# Designing a minibinder against a bacterial DUF86 protein

How does a small protein hold on to a helical surface where arginines stand beside nonpolar side chains? Arginine has a charged tip that can pair with an acid, but also a long stem and a flat face that can lie against carbon. A binder has to balance charge pairing against nonpolar fit. Here the target is a bacterial DUF86 domain-containing protein, and the binder has 80 residues.

Target sequence: MTVDREKIRQKLQFMRQELRELKKFQGMDISQFQSNSLYEAAATRMLQVAIEALLDICAHIISREGWGLPKSYVETVELAARNSLIPQQLEDTYKAMARFRNRVVHLYDEVDAAEIWDILQNHLEDFRPFMAAVIRRYLS

Starting binder: MTEAEKVAYIAEDMVIDVIIAGPKDKKSIEKELKNLVKLLQEEDDDADGGGSSEAARRRRLQLYQRAAAEALRILEEMQQ

A model of the two together, with the target as the first chain:
Amino acid sequence: MTVDREKIRQKLQFMRQELRELKKFQGMDISQFQSNSLYEAAATRMLQVAIEALLDICAHIISREGWGLPKSYVETVELAARNSLIPQQLEDTYKAMARFRNRVVHLYDEVDAAEIWDILQNHLEDFRPFMAAVIRRYLS
Amino acid sequence: MTEAEKVAYIAEDMVIDVIIAGPKDKKSIEKELKNLVKLLQEEDDDADGGGSSEAARRRRLQLYQRAAAEALRILEEMQQ
């Protein structure tokens, strides 16, 4: 079956838009970030939906290609890596995203403001190789 | 990061943005790249708060224009 290229494009657009907003937190020191709980809440939500867009693209491609029936977001990433949608050296990075999203949604436990701040400063670039791989394979 | 490396990095971002916006002819691609240069300059102005010199702002604009030219080259190669 063929992928829905417009669905993929729309999800990438959404992911890119969220990443652009998230980049506005870069360069903010940790004290400034922690001074306003609205920063943590907004950044956490935007990270969640950006990660969900990545996982949704993977799930859509897995389904249309017939690569399997993942039972979790982590398994979704494993199938995408196994089938060379994402580079295997980045599999652990994207599994960490899936686990982070699960913590945010299900546990409500102390997603630490320091953890969110660190992701904002150091890990937003991790989305870039995914977008490039999907574009190269399905939208070029 | 060298100047050339900055150009290549920004050009890749522009290529991503153009592709995800949908299929376009060359004229539409050029217009979108000009819009992206403008958006990048506006984002710098917002983040800067007026602290940069005019010369520094001009250098950043030139960097974005070079990246747009490289992005156009890449996009044209992809369509062959």
């Amino acid at each position: 079956m063929t992928v829905d290229r417009e669905k993929i494009r729309q999800k990438l657009q959404f992911m890119r838009q969220e990443l652009r907003e998230l980049k506005k937190f870069q360069g903010m020191d940790i004290s400034q970030f922690q001074s306003n709980s609205l920063y943590e809440a907004a950044a956490t939500r935007m990270l969640q939906v950006a990660i969900e867009a990545l996982l949704d693209i993977c799930a859509h491609i897995i389904s249309r290609e017939g690569w399997g029936l993942p039972k979790s977001y982590v398994e979704t990433v494993e199938l995408a890596a196994r089938n060379s949608l994402i580079p295997q050296q980045l599999e652990d990075t994207y599994k960490a995203m899936a686990r982070f999203r699960n913590r945010v949604v299900h546990l409500y436990d102390e997603v630490d403001a320091a953890e969110i701040w660190d992701i904002l400063q150091n890990h937003l670039e991790d989305f870039r190789p995914f977008m490039a791989a999907v574009i190269r394979r399905y939208l070029s | 990061m060298t100047e050339a490396e900055k150009v290549a990095y920004i050009a890749e971002d522009m290529v991503i943005d153009v592709i995800i916006a949908g299929p376009k002819d060359k004229k539409s691609i050029e217009k979108e790249l000009k819009n992206l240069v403008k958006l990048l300059q506006e984002e710098d102005d917002d983040a800067d708060g007026g602290g940069s010199s005019e010369a520094a702002r001009r250098r950043r604009l030139q960097l974005y224009q070079r990246a747009a030219a490289e992005a156009l080259r890449i996009l044209e190669e992809m369509q062959q």

The structures and binding outcomes that follow are all computed predictions, not measurements. Each mutant is compared with the baseline, the best design up to that point. Edits always refer to the binder, which meets the target mainly through its first helix.

## E12R

Q: What happens when E12R reverses a charge on the first helix?

A: Predicted affinity is far lower. The binder's E12 lies against target R128 and forms a salt bridge with it, whereas the mutant cannot be placed reliably on the target. Repulsion between arginines is a likely cause. The baseline keeps E12.

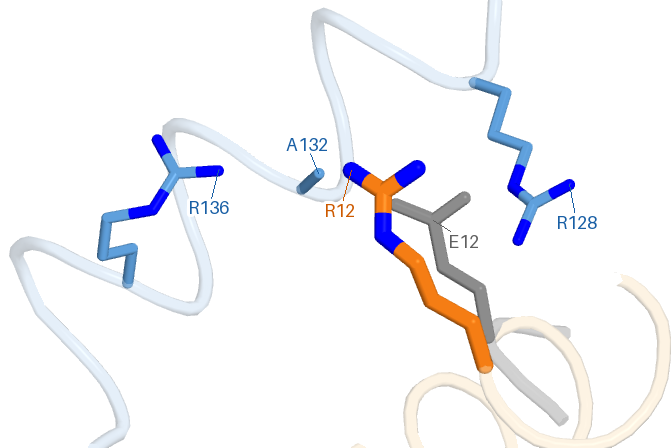
E12R near target R128, A132 and R136, with the old side chain in gray, the new one in orange and target residues in blue. In every panel, a dashed line is a polar contact in that particular model; only those that persist from model to model count as bonds in the text.

## Y9L

Q: How does Y9L, trading an aromatic ring for a branched chain, fare?

A: The mutant is a poorer predicted binder. The binder's Y9 rests against target E125 and R128 and hydrogen-bonds to both. Leucine has neither ring nor hydroxyl, but its binding mode is too uncertain to show which loss matters. Y9 stays.

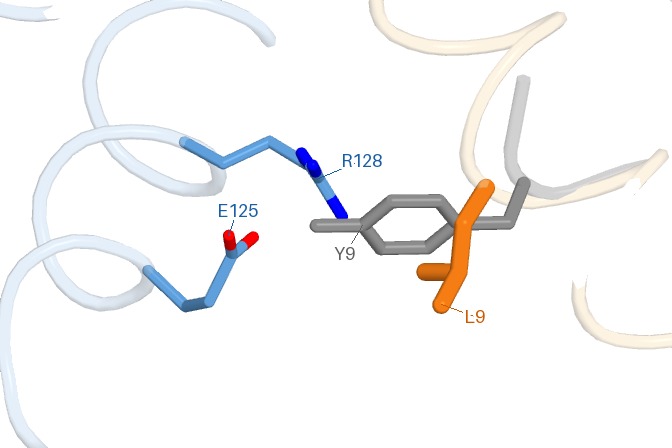
Y9L beside target E125 and R128.

## I19L

Q: Does I19L, which only moves a branch point, make a difference?

A: It is expected to reduce affinity. The binder's I19 touches target I135 and L139, and its backbone hydrogen-bonds to target R9. Leucine gives no dependable model of the complex. Shape may matter on this nonpolar patch, and I19 is retained.

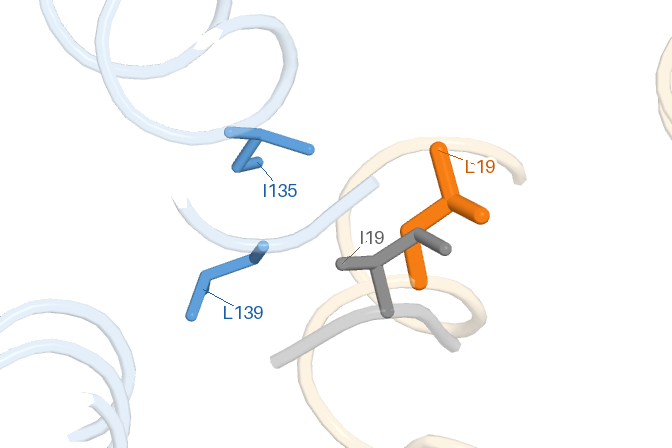
I19L with target I135 and L139.

## I16N

Q: What does I16N do by placing a polar amide on the first helix?

A: Predicted affinity is about the same. Asparagine keeps isoleucine's contact with target I135 but loses the one with target R16. Binder D13 also stops resting against R16, and the backbone hydrogen bonds from binder I19 and I20 to target R9 and Q13 disappear. These losses do not explain the unchanged outcome. The baseline keeps I16.

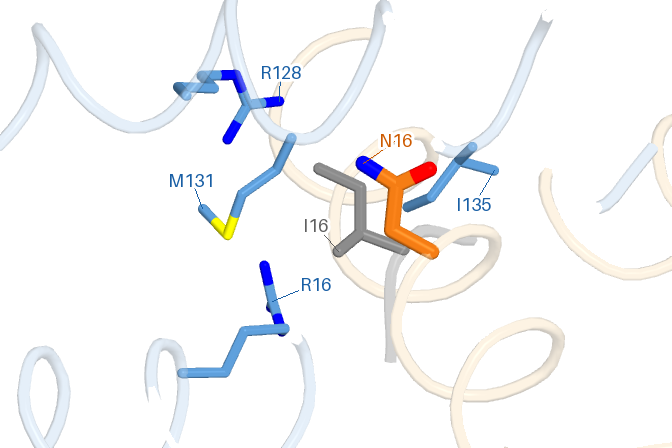
I16N among target R16, R128, M131 and I135.

## D17N

Q: D17N keeps the shape and removes the charge. What follows?

A: The modelled interaction gets much weaker. The binder's D17 forms salt bridges with target R16 and R20, and with asparagine the binder has no well-defined placement. Because the side chains are so alike in size, charge is probably the difference. D17 remains.

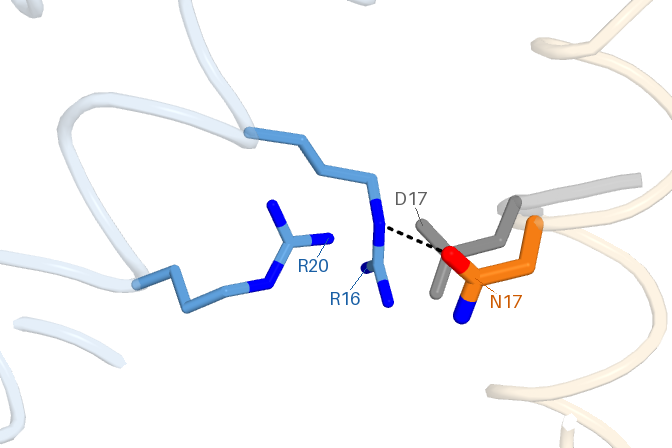
D17N facing target R16 and R20.

## I16M

Q: What about I16M, with a longer, unbranched side chain?

A: This mutant is a better predicted binder. Methionine keeps the contacts with target R16 and I135 and extends to R128, while binder I20 now touches target R9. The D13 contact and backbone hydrogen bonds that vanish with asparagine vanish here too. Methionine's flexible reach may supply what the shorter residues cannot. I16M enters the baseline.

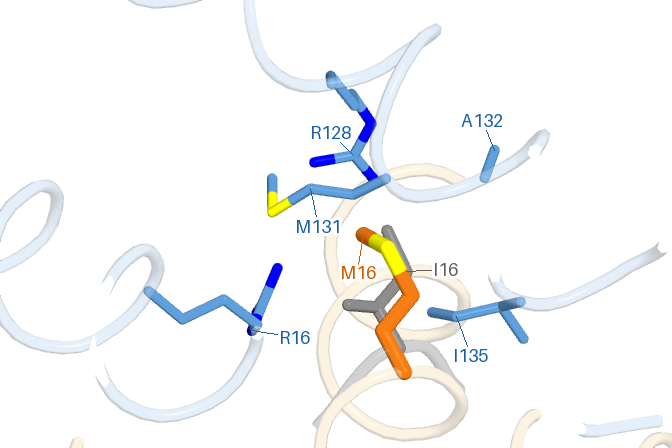
I16M among target R16, R128, M131, A132 and I135.

## D17L

Q: How does D17L, exchanging an acid for a hydrocarbon, compare?

A: It is expected to hurt badly. Leucine cannot reproduce aspartate's salt bridges to target R16 and R20, and the prediction settles on no trustworthy arrangement. Nonpolar surface seems no substitute for charge here, so the edit is dropped.

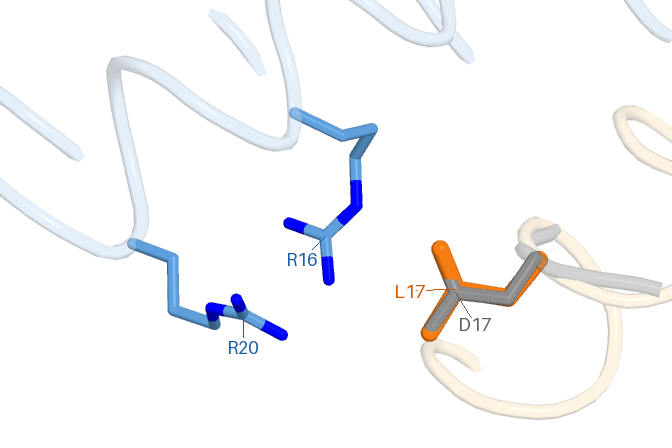
D17L next to target R16 and R20.

## D13W

Q: What is the effect of D13W, which replaces a small acid with a large ring?

A: It is expected to enhance affinity. The salt bridges from binder D13 to target R16 and R128 go, and tryptophan lies against those arginines and target M131 instead. An indole can stack with arginine while covering nonpolar surface, which plausibly repays the lost charge.

The neighbours adjust too. Binder M16 leaves target R16 and gains M131 and A132, binder I20 regains its backbone hydrogen bond to target Q13, and binder Y9 stops hydrogen-bonding to target R128. The baseline now carries W13 and M16.

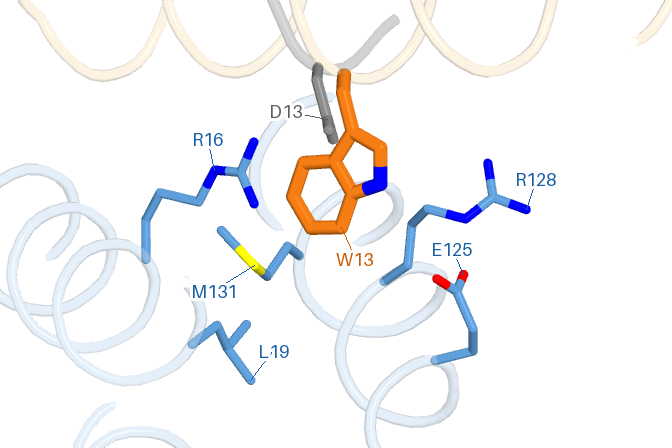
D13W with target R16, L19, E125, R128 and M131.

## D17I

Q: Where does D17I, with its branch close to the backbone, leave the design?

A: Predicted affinity is much lower. Isoleucine touches target R16, but the salt bridges to R16 and R20 are gone. Binder W13 and I20 both lose contact with R16, and I20 loses its backbone bond to target Q13. The aspartate may hold R16 in position for its neighbours, and it stays.

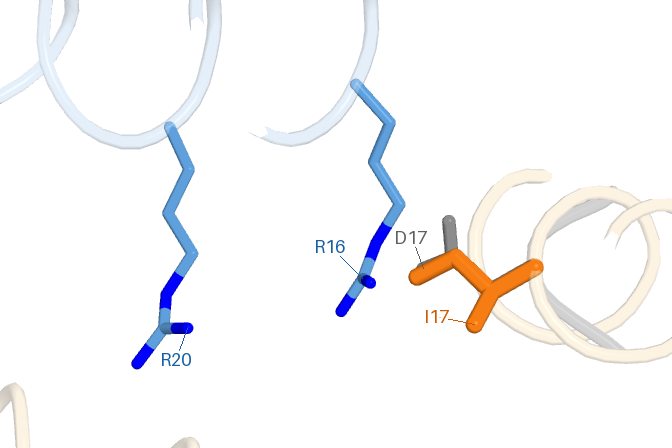
D17I beside target R16 and R20.

## L40K

Q: What does L40K do by adding a positive charge to the second helix?

A: The modelled interaction is essentially unchanged. Binder L40 has no consistent contact with the target. Lysine comes near the like charge of target K23, while binder I19 recovers its backbone hydrogen bond to target R9. Neither change appears decisive, and the baseline keeps L40.

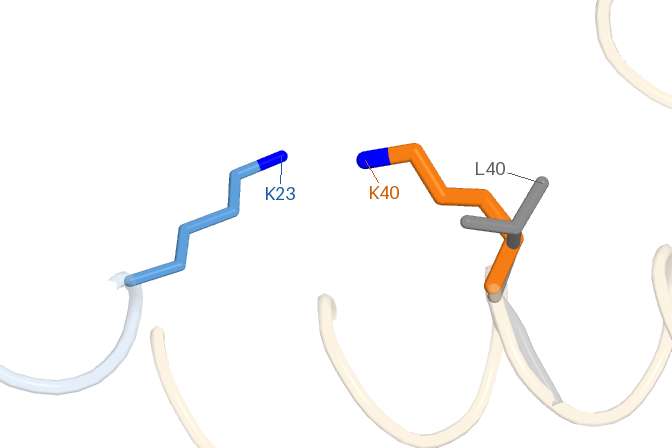
L40K near target K23.

## Y9L alongside W13 and M16

Q: How does Y9L behave now that the baseline contains W13 and M16?

A: It is again expected to hurt. Leucine still touches target E125 and R128 but loses tyrosine's hydrogen bond to E125. Binder W13 picks up a hydrogen bond and contact with E125, and reaches target L19, apparently without making up the loss. Y9 is kept.

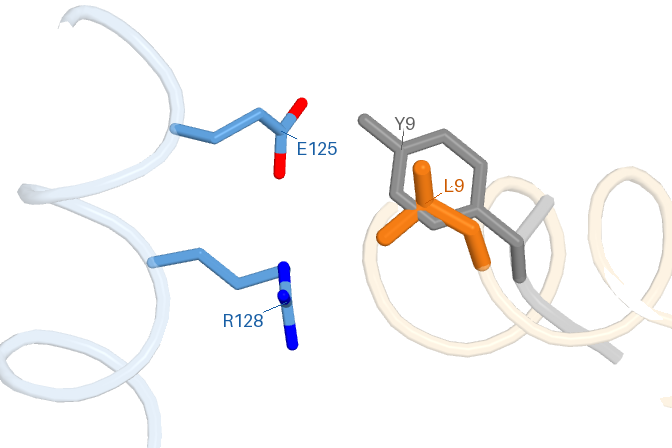
Y9L with target E125 and R128.

## Y9I

Q: And what of Y9I, a differently branched side chain?

A: The modelled interaction gets weaker. Isoleucine only grazes target E125, giving up the hydrogen bond to it and the contact with R128. Binder W13 again touches and hydrogen-bonds to E125. Together with leucine, this suggests that tyrosine's reach and hydroxyl both suit the spot, so Y9 remains.

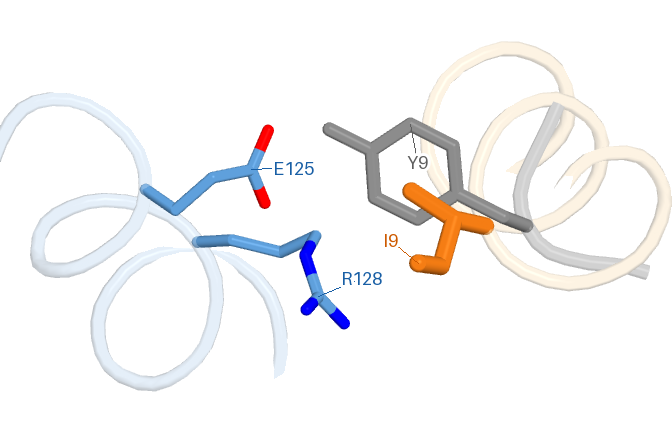
Y9I next to target E125 and R128.

## W13Q

Q: What happens when W13Q puts a neutral amide in place of the ring?

A: The mutant is a far poorer predicted binder. Tryptophan covers target R16, R128 and M131, whereas glutamine leaves the docking uncertain. It offers neither the broad ring nor the original aspartate's charge, which may explain the result. W13 stays.

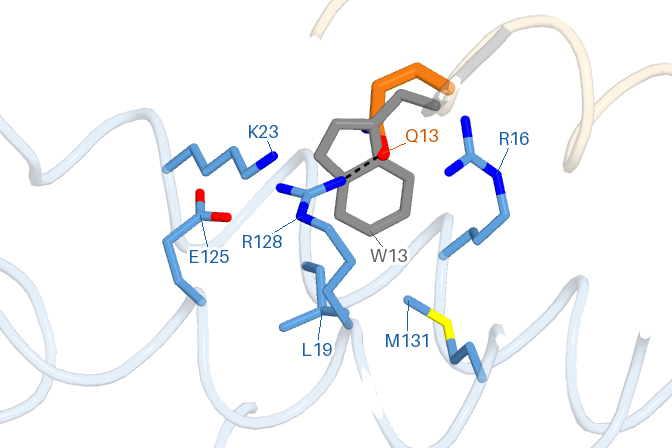
W13Q among target R16, L19, K23, E125, R128 and M131.

## I20V

Q: I20V removes a single carbon. Does that register?

A: Predicted affinity is lower. Valine keeps isoleucine's contacts with target L12, Q13 and I135 but no longer reaches R16, which binder D17 now leans against. The backbone hydrogen bond at this position switches from target Q13 to R9. Valine probably underfills the space, and the baseline retains I20.

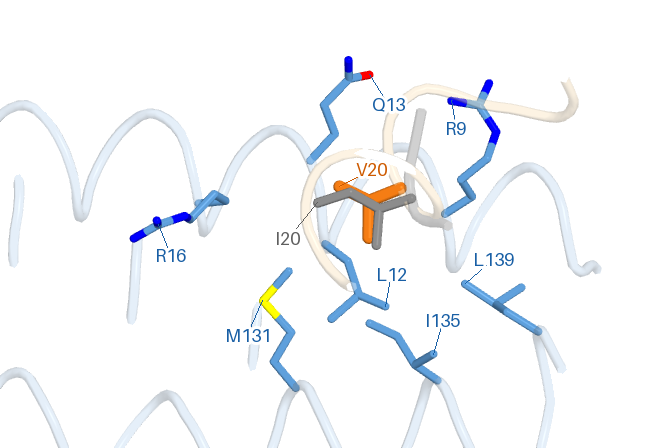
I20V among target R9, L12, Q13, R16, M131, I135 and L139.

## A21S

Q: What comes of adding a hydroxyl through A21S?

A: Little change in affinity is expected. Alanine and serine both just brush target R9 and Q13, although binder I19 regains its backbone hydrogen bond to R9. The position seems too peripheral for the hydroxyl to count, and A21 remains.

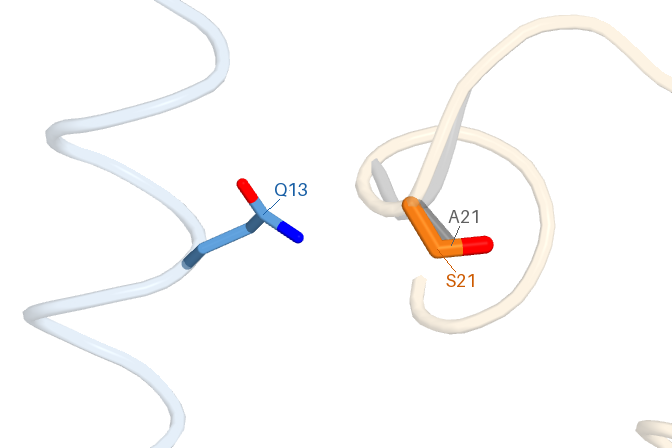
A21S near target Q13.

## I20M

Q: How does the longer side chain of I20M compare?

A: It is about as good a predicted binder as the baseline. Methionine preserves the contacts with target L12, Q13, R16 and I135 and the backbone bond to Q13, and adds M131. Isoleucine may already fill the space well enough, so the added reach brings no clear gain. I20 stays.

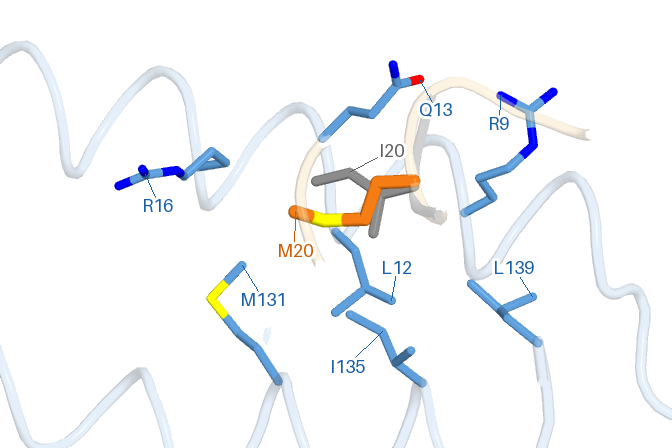
I20M among target R9, L12, Q13, R16, M131, I135 and L139.

## E12N

Q: What does the shorter, neutral side chain of E12N do?

A: It is expected to reduce affinity sharply. The salt bridge to target R128 gives way to a glancing contact. Since a neutral residue and a positive one both fare badly, the acid's pairing probably matters in itself, beyond avoiding repulsion. E12 is retained.

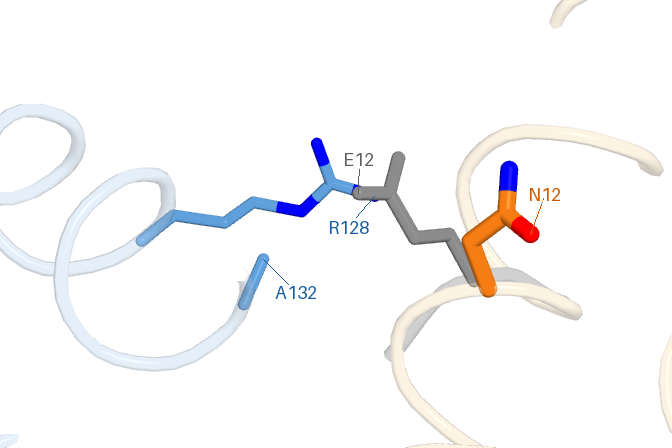
E12N beside target R128 and A132.

## E54A

Q: What happens when E54A removes an acid from the third helix?

A: The modelled interaction gets stronger. Neither glutamate nor alanine makes lasting contact with the target, so the interface does not explain the gain. Alanine favors helices and might steady the binder's fold, but that is conjecture. E54A joins the baseline.

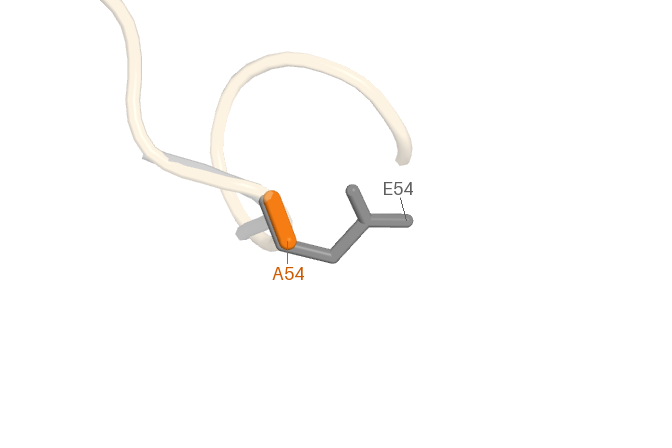
E54A, with no target residue close enough to be drawn.

## The resulting design

The best design carries D13W, I16M and E54A. It is a far better predicted binder than the starting sequence, and its interface is modelled with confidence.

Final binder: MTEAEKVAYIAEWMVMDVIIAGPKDKKSIEKELKNLVKLLQEEDDDADGGGSSAAARRRRLQLYQRAAAEALRILEEMQQ

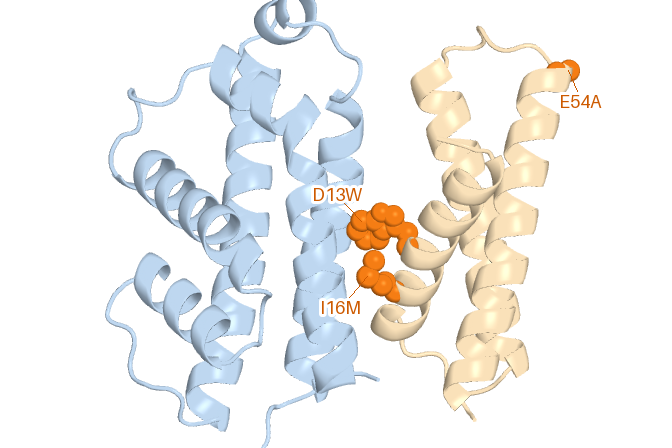
The whole final complex, with the target in pale blue, the binder in pale orange and the side chains that differ from the start as orange spheres.

## What this target wants from a binder

The predictions favor a helix with acids at binder positions 12 and 17: glutamate paired with target R128, and aspartate with target R16 and R20. Between them, position 13 does best with tryptophan spread over target R16, R128 and M131, so not every salt bridge needs preserving. Position 9 favors tyrosine, hydrogen-bonded to target E125 and resting against R128.

The nonpolar part of the interface favors methionine at binder position 16, against target M131, A132 and I135, and isoleucine at 19, against target I135 and L139. Position 20 takes isoleucine or methionine, long enough to span target L12, Q13, R16 and I135. Away from the interface, alanine at 54 is favored for reasons the contacts do not reveal.

The predictions argue against losing either acid, most of all at a large cost, and against glutamine at 13, an aliphatic residue at 9, leucine at 19 or valine at 20. The edits tried at binder positions 21 and 40 are expected to make little difference.